Side-chain replacements in an antibody Fv directed at a spore cortex-lytic protein

The target is a spore cortex-lytic protein from an Oscillospiraceae bacterium, or possibly one domain of it: MAEQGFITARVFSTDAQLPIEGANVTISQPSQNGTQLLASRLTDRNGNISPIAVDTPDRSESLQAGTPAPFTLVDITVDYPGYERILVENAQVFSGIVTQQNLVLIPLQERPQAWNLTEIFQVSAQNL

The starting binder is an antibody Fv, made of heavy-chain (HC) and light-chain (LC) variable domains: VH: QVQLVQSGAEVKKPGESVKVSCKASGYTITSYTIHWVRQAPGQGLEWMGWILPLEGLTQYNEKFKGRVTITADKSTSTAYMELSSLRSEDTAVYYCARENGAFDYWGQGTTVTVSS VL: DIQMTQSPSSLSASVGDRVTITCKASQNILNELAWYQQKPGKAPKLLISSANKLQSGVPSRFSGSGSGTDFTLTISSLQPEDFATYFCQQDVSTPWTFGQGTKVEIK

Computed backbone of the complex, before any changes:
Amino acid sequence: MAEQGFITARVFSTDAQLPIEGANVTISQPSQNGTQLLASRLTDRNGNISPIAVDTPDRSESLQAGTPAPFTLVDITVDYPGYERILVENAQVFSGIVTQQNLVLIPLQERPQAWNLTEIFQVSAQNL
Amino acid sequence: QVQLVQSGAEVKKPGESVKVSCKASGYTITSYTIHWVRQAPGQGLEWMGWILPLEGLTQYNEKFKGRVTITADKSTSTAYMELSSLRSEDTAVYYCARENGAFDYWGQGTTVTVSS
Amino acid sequence: DIQMTQSPSSLSASVGDRVTITCKASQNILNELAWYQQKPGKAPKLLISSANKLQSGVPSRFSGSGSGTDFTLTISSLQPEDFATYFCQQDVSTPWTFGQGTKVEIK
Repeated sequence: MAEQGFITARVFSTDAQLPIEGANVTISQPSQNGTQLLASRLTDRNGNISPIAVDTPDRSESLQAGTPAPFTLVDITVDYPGYERILVENAQVFSGIVTQQNLVLIPLQERPQAWNLTEIFQVSAQNL
Repeated sequence: QVQLVQSGAEVKKPGESVKVSCKASGYTITSYTIHWVRQAPGQGLEWMGWILPLEGLTQYNEKFKGRVTITADKSTSTAYMELSSLRSEDTAVYYCARENGAFDYWGQGTTVTVSS
Repeated sequence: DIQMTQSPSSLSASVGDRVTITCKASQNILNELAWYQQKPGKAPKLLISSANKLQSGVPSRFSGSGSGTDFTLTISSLQPEDFATYFCQQDVSTPWTFGQGTKVEIK
């Protein structure tokens, strides 16, 4: 099969919706010898990875009755120090399609400023 | 046979533009990203950018931002790299390469000479 | 940007010698490293991907090892056709970057 689909990803933090550079994005799938690593990437300064090609069933074969679905499944993990790990299981990749994953990392110890109202006096973040 | 065949050598003056073609054969051009890499005389390799012909997605090395444009024509299985506002330090051999994990097939190279 | 540094910049060796070239990344690139061979006037040729995966059609005397920041290309018994410049390249993050090259010459 010479057909491929593509995965792109963009990684953000929850607290400022800022892109995260240097997050490890790993694409894998099951194989005869356990989990097969297809690719690992580090996000760039805009939080993006370059497209990862994934072998997929031929679209023409998938349009015939009784044939397999026109996609393959992959697992996606995102790791970045100080944040919860993301695992996307069974992401679908379709022949001739670029599938973008928008992934939001949650800090392990983040507290929203707006939710800290246990004291009567609250200092605004915009005070200059 | 996967083959990437590039256009011929170019001689240019500073301030001009050059457009190099890269014709792919032996595979479906929409199934792989194509990269452009250059090599100045006696120097190492420098990545310029990529295109995914499937959707025309591109990314450029910031060093060349604003001067490089990468395009593809799916109907002719041809990728193009245009470098504008040429300078003498742009004298190099320019390669296209297919990405399949790594750069598994390369064009033969196109020499661009920028001199007054 | 991830800097890739090769050692040595050049070396002289005899046919039959074992040749070792190292490549060091300025930060962890996992195992996303490729090795290329380039002969004068020719395009680079892929030898090894993912640090240690030999490309189809490449002689088994070529091998790669390493992970993280330190990588090695080994030619177990140098042949006359192996005179070339060798480059490493990280493909973990854009911009893709190459080592400065290692020229292998005959003694």

Numbering is sequential along each chain, and binder residues carry the prefix HC or LC. On one side of the site, CDR-H2 covers a largely nonpolar patch formed by target Phe6, Pro51 and Gly96 to Val98, while HC Tyr32 rests against target Gln4. On the other, the light chain meets the target strand from Ser40 to Leu42, whose Arg41 forms salt bridges with HC Glu99 and LC Glu32. All structures and outcomes here are computed predictions about the interface, and none has been tested by experiment.

The first candidate changes HC tyrosine 32 to proline, HC threonine 33 to alanine and LC valine 92 to arginine. By the score it is far inferior to the starting design, which remains the parent sequence, meaning the best design so far. No reliable complex is predicted. Proline may distort CDR-H1, or the new arginine may be repelled by target Arg41, but these effects cannot be separated.

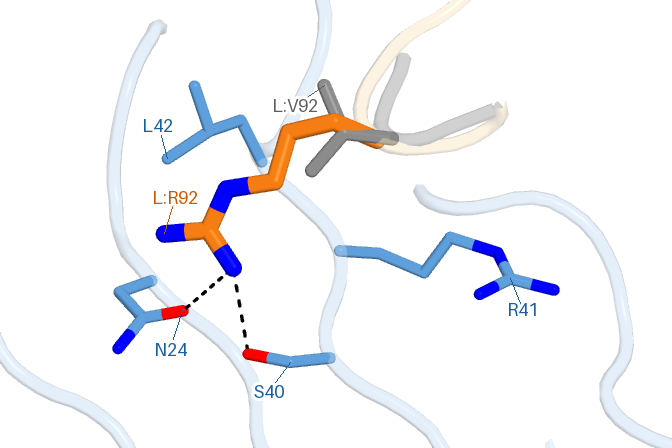
LC valine 92 to arginine near target Asn24 and Ser40 to Leu42, with the old side chain gray, the new one orange and the target residues blue. Throughout, dashed lines are the polar contacts of just the one model drawn; the discussion ignores those that don't recur across predictions.

Changing LC valine 92 to isoleucine and LC serine 93 to alanine gives a superior score. LC Ile92 keeps the backbone hydrogen bond to target Leu42 and extends its packing to target Ser40. LC Ala93 gives up the serine's hydrogen bond but still lies against target Leu42, and the backbone of LC Asp91 gains a hydrogen bond to target Arg41. A slightly more nonpolar CDR-L3 seems to fit this strand better, and the candidate becomes the parent sequence.

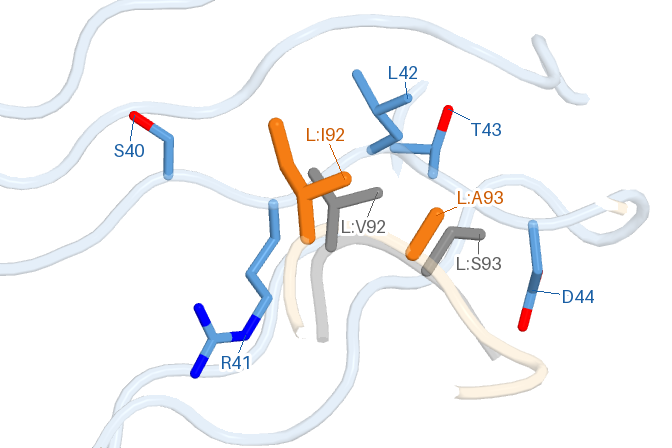
LC valine 92 to isoleucine and LC serine 93 to alanine, along target Ser40 to Asp44.

The next candidate takes HC tyrosine 27 to leucine and HC glutamate 55 to leucine, and is greatly inferior by the score. HC position 27 has no stable target contact in either form, and HC Leu55 meets target Val98 as the glutamate does. The contacts do not explain the loss.

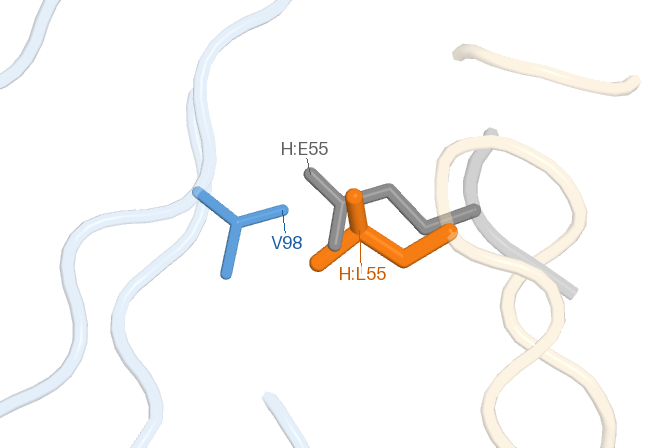
HC glutamate 55 to leucine, beside target Val98.

Replacing HC leucine 54 with phenylalanine and LC isoleucine 92 with leucine yields an inferior score. LC Leu92 preserves the isoleucine's contacts, whereas HC Phe54 keeps target Gly96 but loses target Phe6 and Val98. The rigid ring may fit this patch poorly, although the light-chain replacement could also contribute.

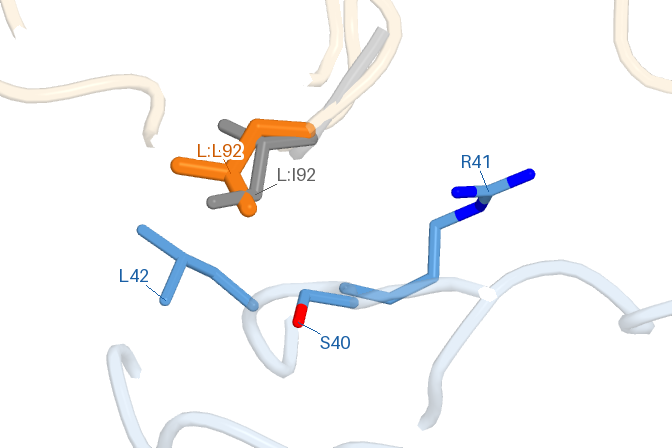
LC isoleucine 92 to leucine, beside target Ser40, Arg41 and Leu42.

Together, HC serine 31 to glutamate, HC tyrosine 32 to phenylalanine and LC glutamate 32 to glutamine leave the score essentially unchanged. HC Glu31 stays peripheral, and HC Phe32 rests on target Gln4 without needing a hydroxyl. LC Gln32 loses the hydrogen bond to the target Ser40 backbone and exchanges the salt bridge with target Arg41 for a hydrogen bond. A neutral polar partner thus appears tolerable in this combination, but the parent sequence is retained.

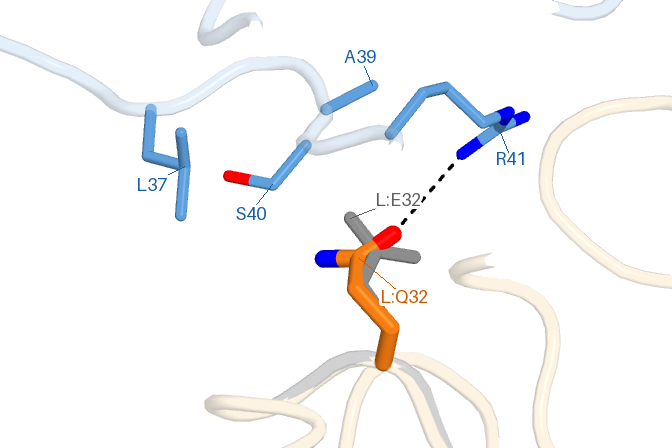
LC glutamate 32 to glutamine, with target Leu37, Ala39, Ser40 and Arg41.

A candidate combining HC tyrosine 27 to valine, HC threonine 28 to tryptophan and HC tyrosine 32 to asparagine is inferior by the score. HC Val27 reaches target Met1, while HC Trp28 finds no lasting partner. HC Asn32 loses the packing against target Gln4 and only grazes target Phe6, which suggests that a ring is useful at this position.

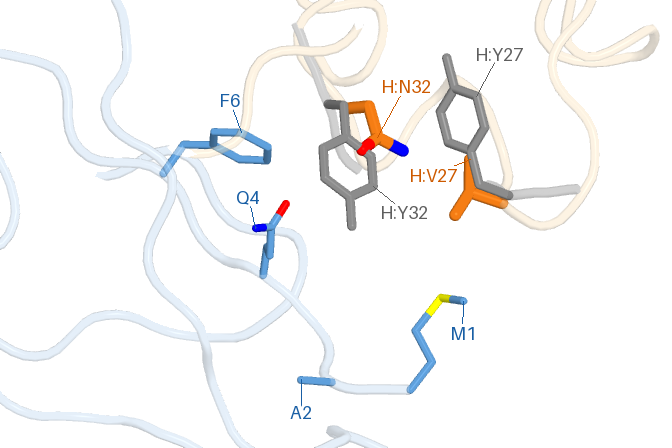
HC tyrosine 32 to asparagine and HC tyrosine 27 to valine, with target Met1, Ala2, Gln4 and Phe6.

With HC isoleucine 29 to leucine, HC tyrosine 32 to histidine and LC leucine 30 to asparagine, the score is superior. HC His32 retains a ring and hydrogen-bonds to target Gln4, where tyrosine only packs. LC Asn30 replaces a glancing nonpolar contact with a hydrogen bond to target Ser40, and HC position 29 remains without a stable contact. Matching polar groups to polar target residues plausibly helps, though no single replacement can be credited. All three pass into the parent sequence.

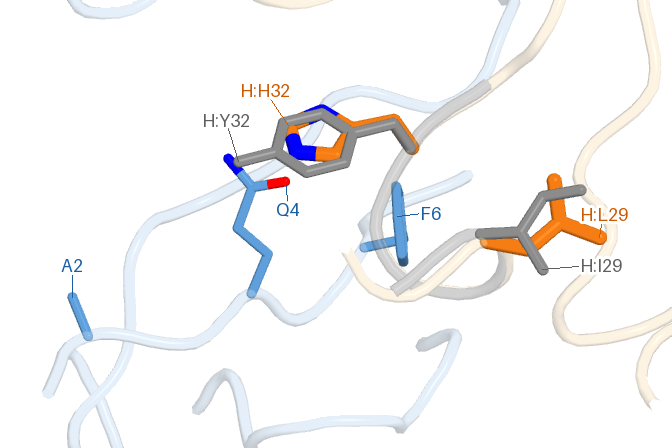
HC tyrosine 32 to histidine and HC isoleucine 29 to leucine, with target Ala2, Gln4 and Phe6.

Changing HC leucine 52 to valine, HC leucine 57 to threonine and HC glutamate 99 to serine produces a far inferior score. HC Ser99 cannot form the salt bridge with target Arg41. In CDR-H2, HC Val52 trades target Pro51 for Val98, HC Thr57 loses a faint contact, and HC Leu54 lets go of target Phe6 and Val98. Both sides of the site are disturbed, and new packing of HC Thr33 on target Phe6 apparently fails to compensate.

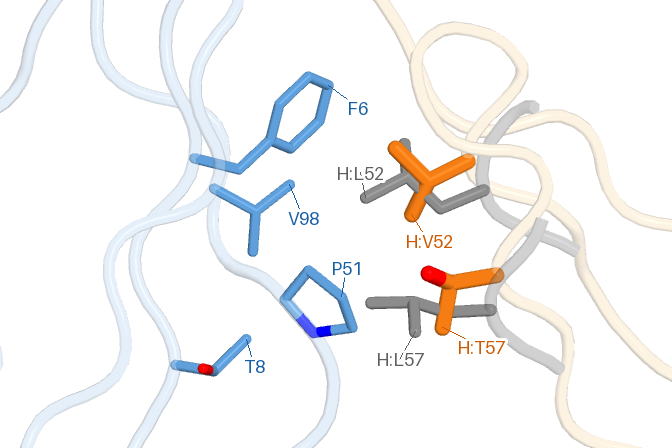
HC leucine 52 to valine and HC leucine 57 to threonine, with target Phe6, Thr8, Pro51 and Val98.

The candidate carrying HC threonine 33 to leucine, HC phenylalanine 103 to leucine and LC asparagine 30 to leucine scores about level with the parent sequence and is not adopted. HC Leu33 turns a marginal contact with target Phe6 and Pro51 into packing, while LC Leu30 forfeits the hydrogen bond to target Ser40. HC position 103 has no stable contact either way. The gain and the loss may cancel.

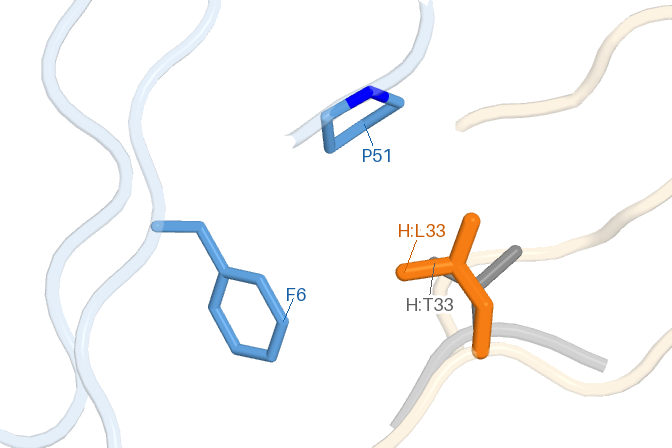
HC threonine 33 to leucine, beside target Phe6 and Pro51.

HC leucine 54 to isoleucine, HC glutamine 59 to histidine and LC asparagine 31 to serine give a comparable score, so the parent sequence stands. HC Ile54 retains only target Gly96, HC His59 loses the hydrogen bond to target Asp44, and LC Ser31 no longer brushes target Leu37. These losses may be offset elsewhere, as LC Asn30 gains a hydrogen bond to target Asn24 and LC Glu32 settles against target Ala39.

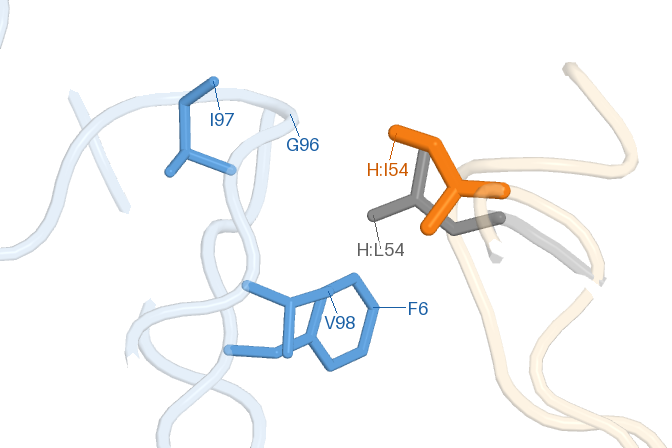
HC leucine 54 to isoleucine, with target Phe6 and Gly96 to Val98.

Another candidate converts HC glutamate 99 to leucine, LC asparagine 30 to histidine and LC aspartate 91 to phenylalanine. It is inferior by a wide margin. LC Phe91 keeps its backbone hydrogen bond to target Arg41, and LC His30 bonds to target Asn24 instead of Ser40. The clearest loss is the salt bridge from HC Glu99 to target Arg41, and removing two carboxylates may leave that positive charge poorly balanced.

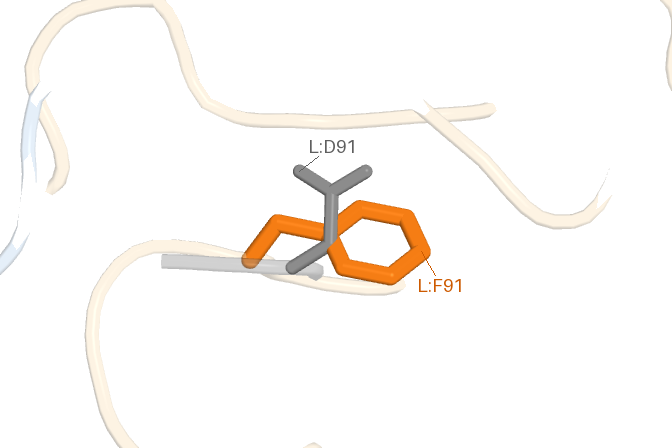
LC aspartate 91 to phenylalanine, with no target residue near enough to be drawn.

For HC glutamate 99 to aspartate, LC glutamate 32 to glycine and LC alanine 93 to asparagine, the score is far inferior. The binder cannot be placed with confidence, so its new contacts are unknown. Both salt bridges to target Arg41 are probably at risk, since glycine has no side chain and aspartate has a shorter reach than glutamate. LC Asn93 may also suit target Leu42 less well than alanine.

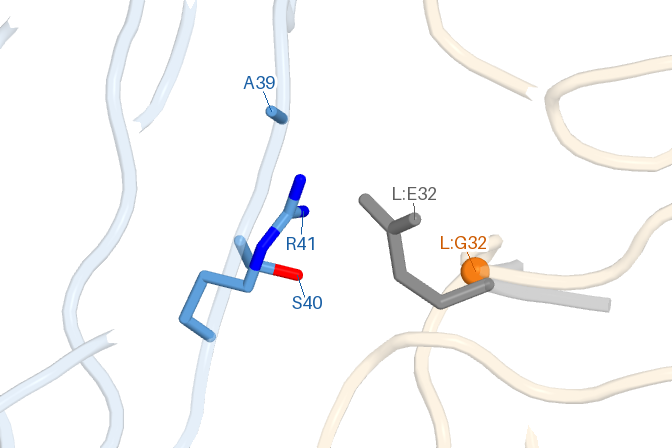
LC glutamate 32 to glycine, with target Ala39, Ser40 and Arg41.

Combining HC leucine 54 to tryptophan, HC leucine 57 to threonine and LC glutamate 32 to tyrosine makes the design greatly inferior by the score. No dependable binding arrangement emerges. Large rings might crowd both the target Phe6 patch and the strand at target Ser40, and tyrosine also removes a charge that pairs with target Arg41.

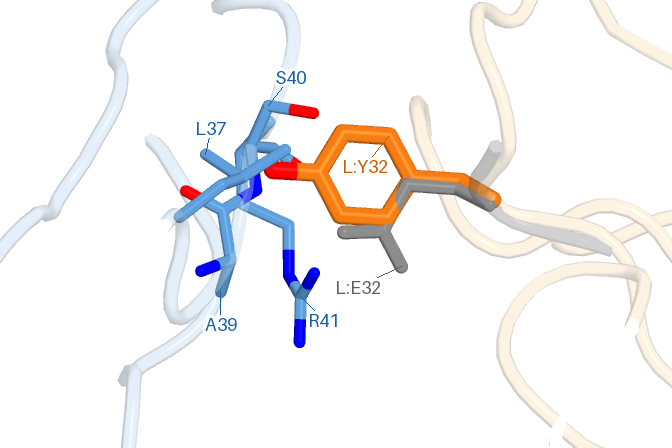
LC glutamate 32 to tyrosine, overlaid on the pose of the parent sequence, with target Leu37, Ala39, Ser40 and Arg41.

A candidate with HC leucine 54 to phenylalanine, HC leucine 57 to alanine and HC asparagine 100 to glutamine is inferior by the score. HC Phe54 holds target Gly96 and Val98 but again misses Phe6, and HC Ala57 loses a light touch on target Val98. The gains are a faint contact from HC Gln100 to target Asp55 and a hydrogen bond from LC Glu32 to target Ser40. Because the earlier candidate with HC Ile54 loses target Phe6 at no net cost, aromatic bulk may matter more than that contact alone.

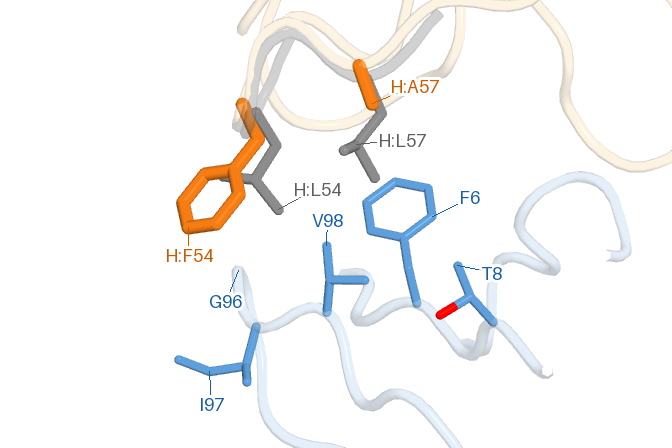
HC leucine 54 to phenylalanine and HC leucine 57 to alanine, with target Phe6, Thr8 and Gly96 to Val98.

Pairing HC serine 31 to asparagine with HC leucine 52 to serine results in a far inferior score. The predicted complex is too uncertain to assign contacts. In the parent sequence HC Ser31 only skims target Gln4 and Phe6, whereas HC Leu52 lies against target Phe6 and Pro51. Placing a small polar group on that hydrophobic surface is the likelier cause.

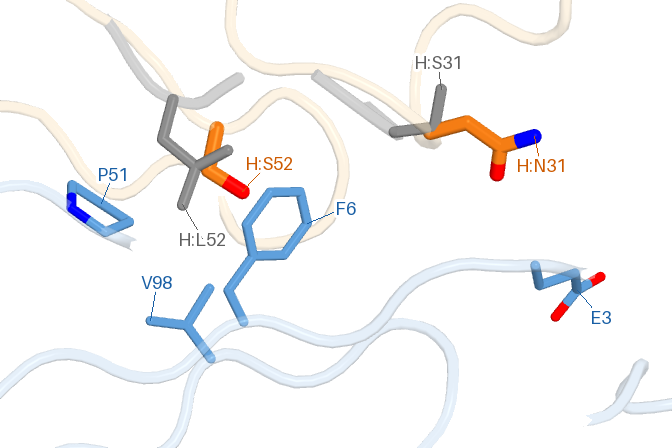
HC leucine 52 to serine and HC serine 31 to asparagine, with target Glu3, Phe6, Pro51 and Val98.

Changing LC glutamate 32 to histidine, LC aspartate 91 to serine and LC threonine 94 to alanine proves inferior by the score. LC His32 keeps the bond to the target Ser40 backbone and adds packing on target Ala39, but unlike glutamate or glutamine it does not engage target Arg41. LC Ser91 preserves its backbone bond to that arginine, and LC Ala94 loses a marginal contact with target Asp44. Poorer polar complementarity around target Arg41 is a plausible explanation.

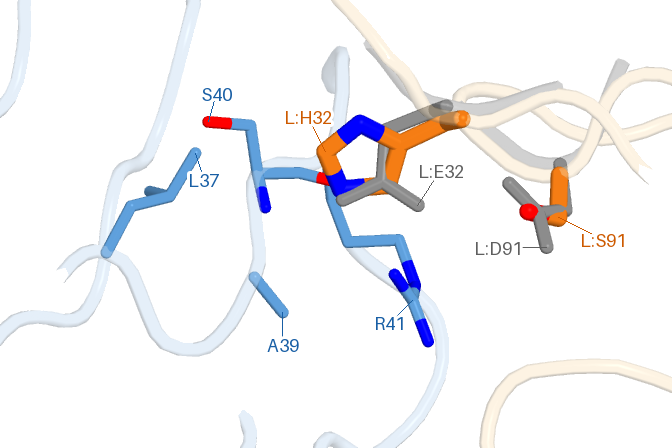
LC glutamate 32 to histidine and LC aspartate 91 to serine, with target Leu37, Ala39, Ser40 and Arg41.

The best design overall is the seventh candidate, which differs from the start by HC Leu29, HC His32, LC Asn30, LC Ile92 and LC Ala93. It is far superior to the starting design by the score, and its interface is predicted with confidence. Its sequence is: VH: QVQLVQSGAEVKKPGESVKVSCKASGYTLTSHTIHWVRQAPGQGLEWMGWILPLEGLTQYNEKFKGRVTITADKSTSTAYMELSSLRSEDTAVYYCARENGAFDYWGQGTTVTVSS VL: DIQMTQSPSSLSASVGDRVTITCKASQNINNELAWYQQKPGKAPKLLISSANKLQSGVPSRFSGSGSGTDFTLTISSLQPEDFATYFCQQDIATPWTFGQGTKVEIK

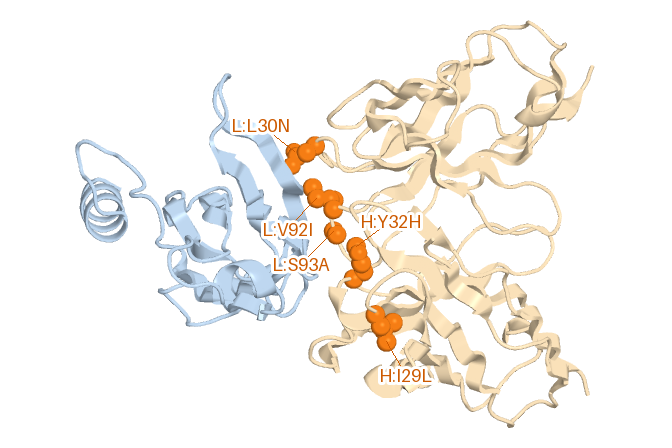
The final complex, with the target pale blue, the binder pale orange and the side chains that differ from the start as orange spheres.

Since every candidate carries several replacements, preferences at single positions remain inferences. Around target Arg41, the predictions favor glutamate at HC 99 and a partner at LC 32 that can bond to the arginine, either glutamate or perhaps glutamine. Along the same strand they favor LC Ile92 with LC Ala93, which combine aliphatic packing with a backbone hydrogen bond to target Leu42. On the nonpolar patch they favor leucine at HC 52 and a medium aliphatic side chain at HC 54. At the polar edges they favor hydrogen-bonding residues, with HC His32 facing target Gln4 and LC Asn30 facing target Ser40. HC Glu55 on target Val98 and HC Gln59 on target Asp44 are retained, as are HC Trp50 and LC Trp96 on target Ser50, although neither tryptophan is varied.

Predicted binding is poorer in candidates that shorten or neutralize HC Glu99, shrink HC Leu52, put an aromatic ring at HC 54, or remove the aromatic ring at HC 32. The same holds for those with glycine, histidine or tyrosine at LC 32, or with arginine at LC 92 beside target Arg41.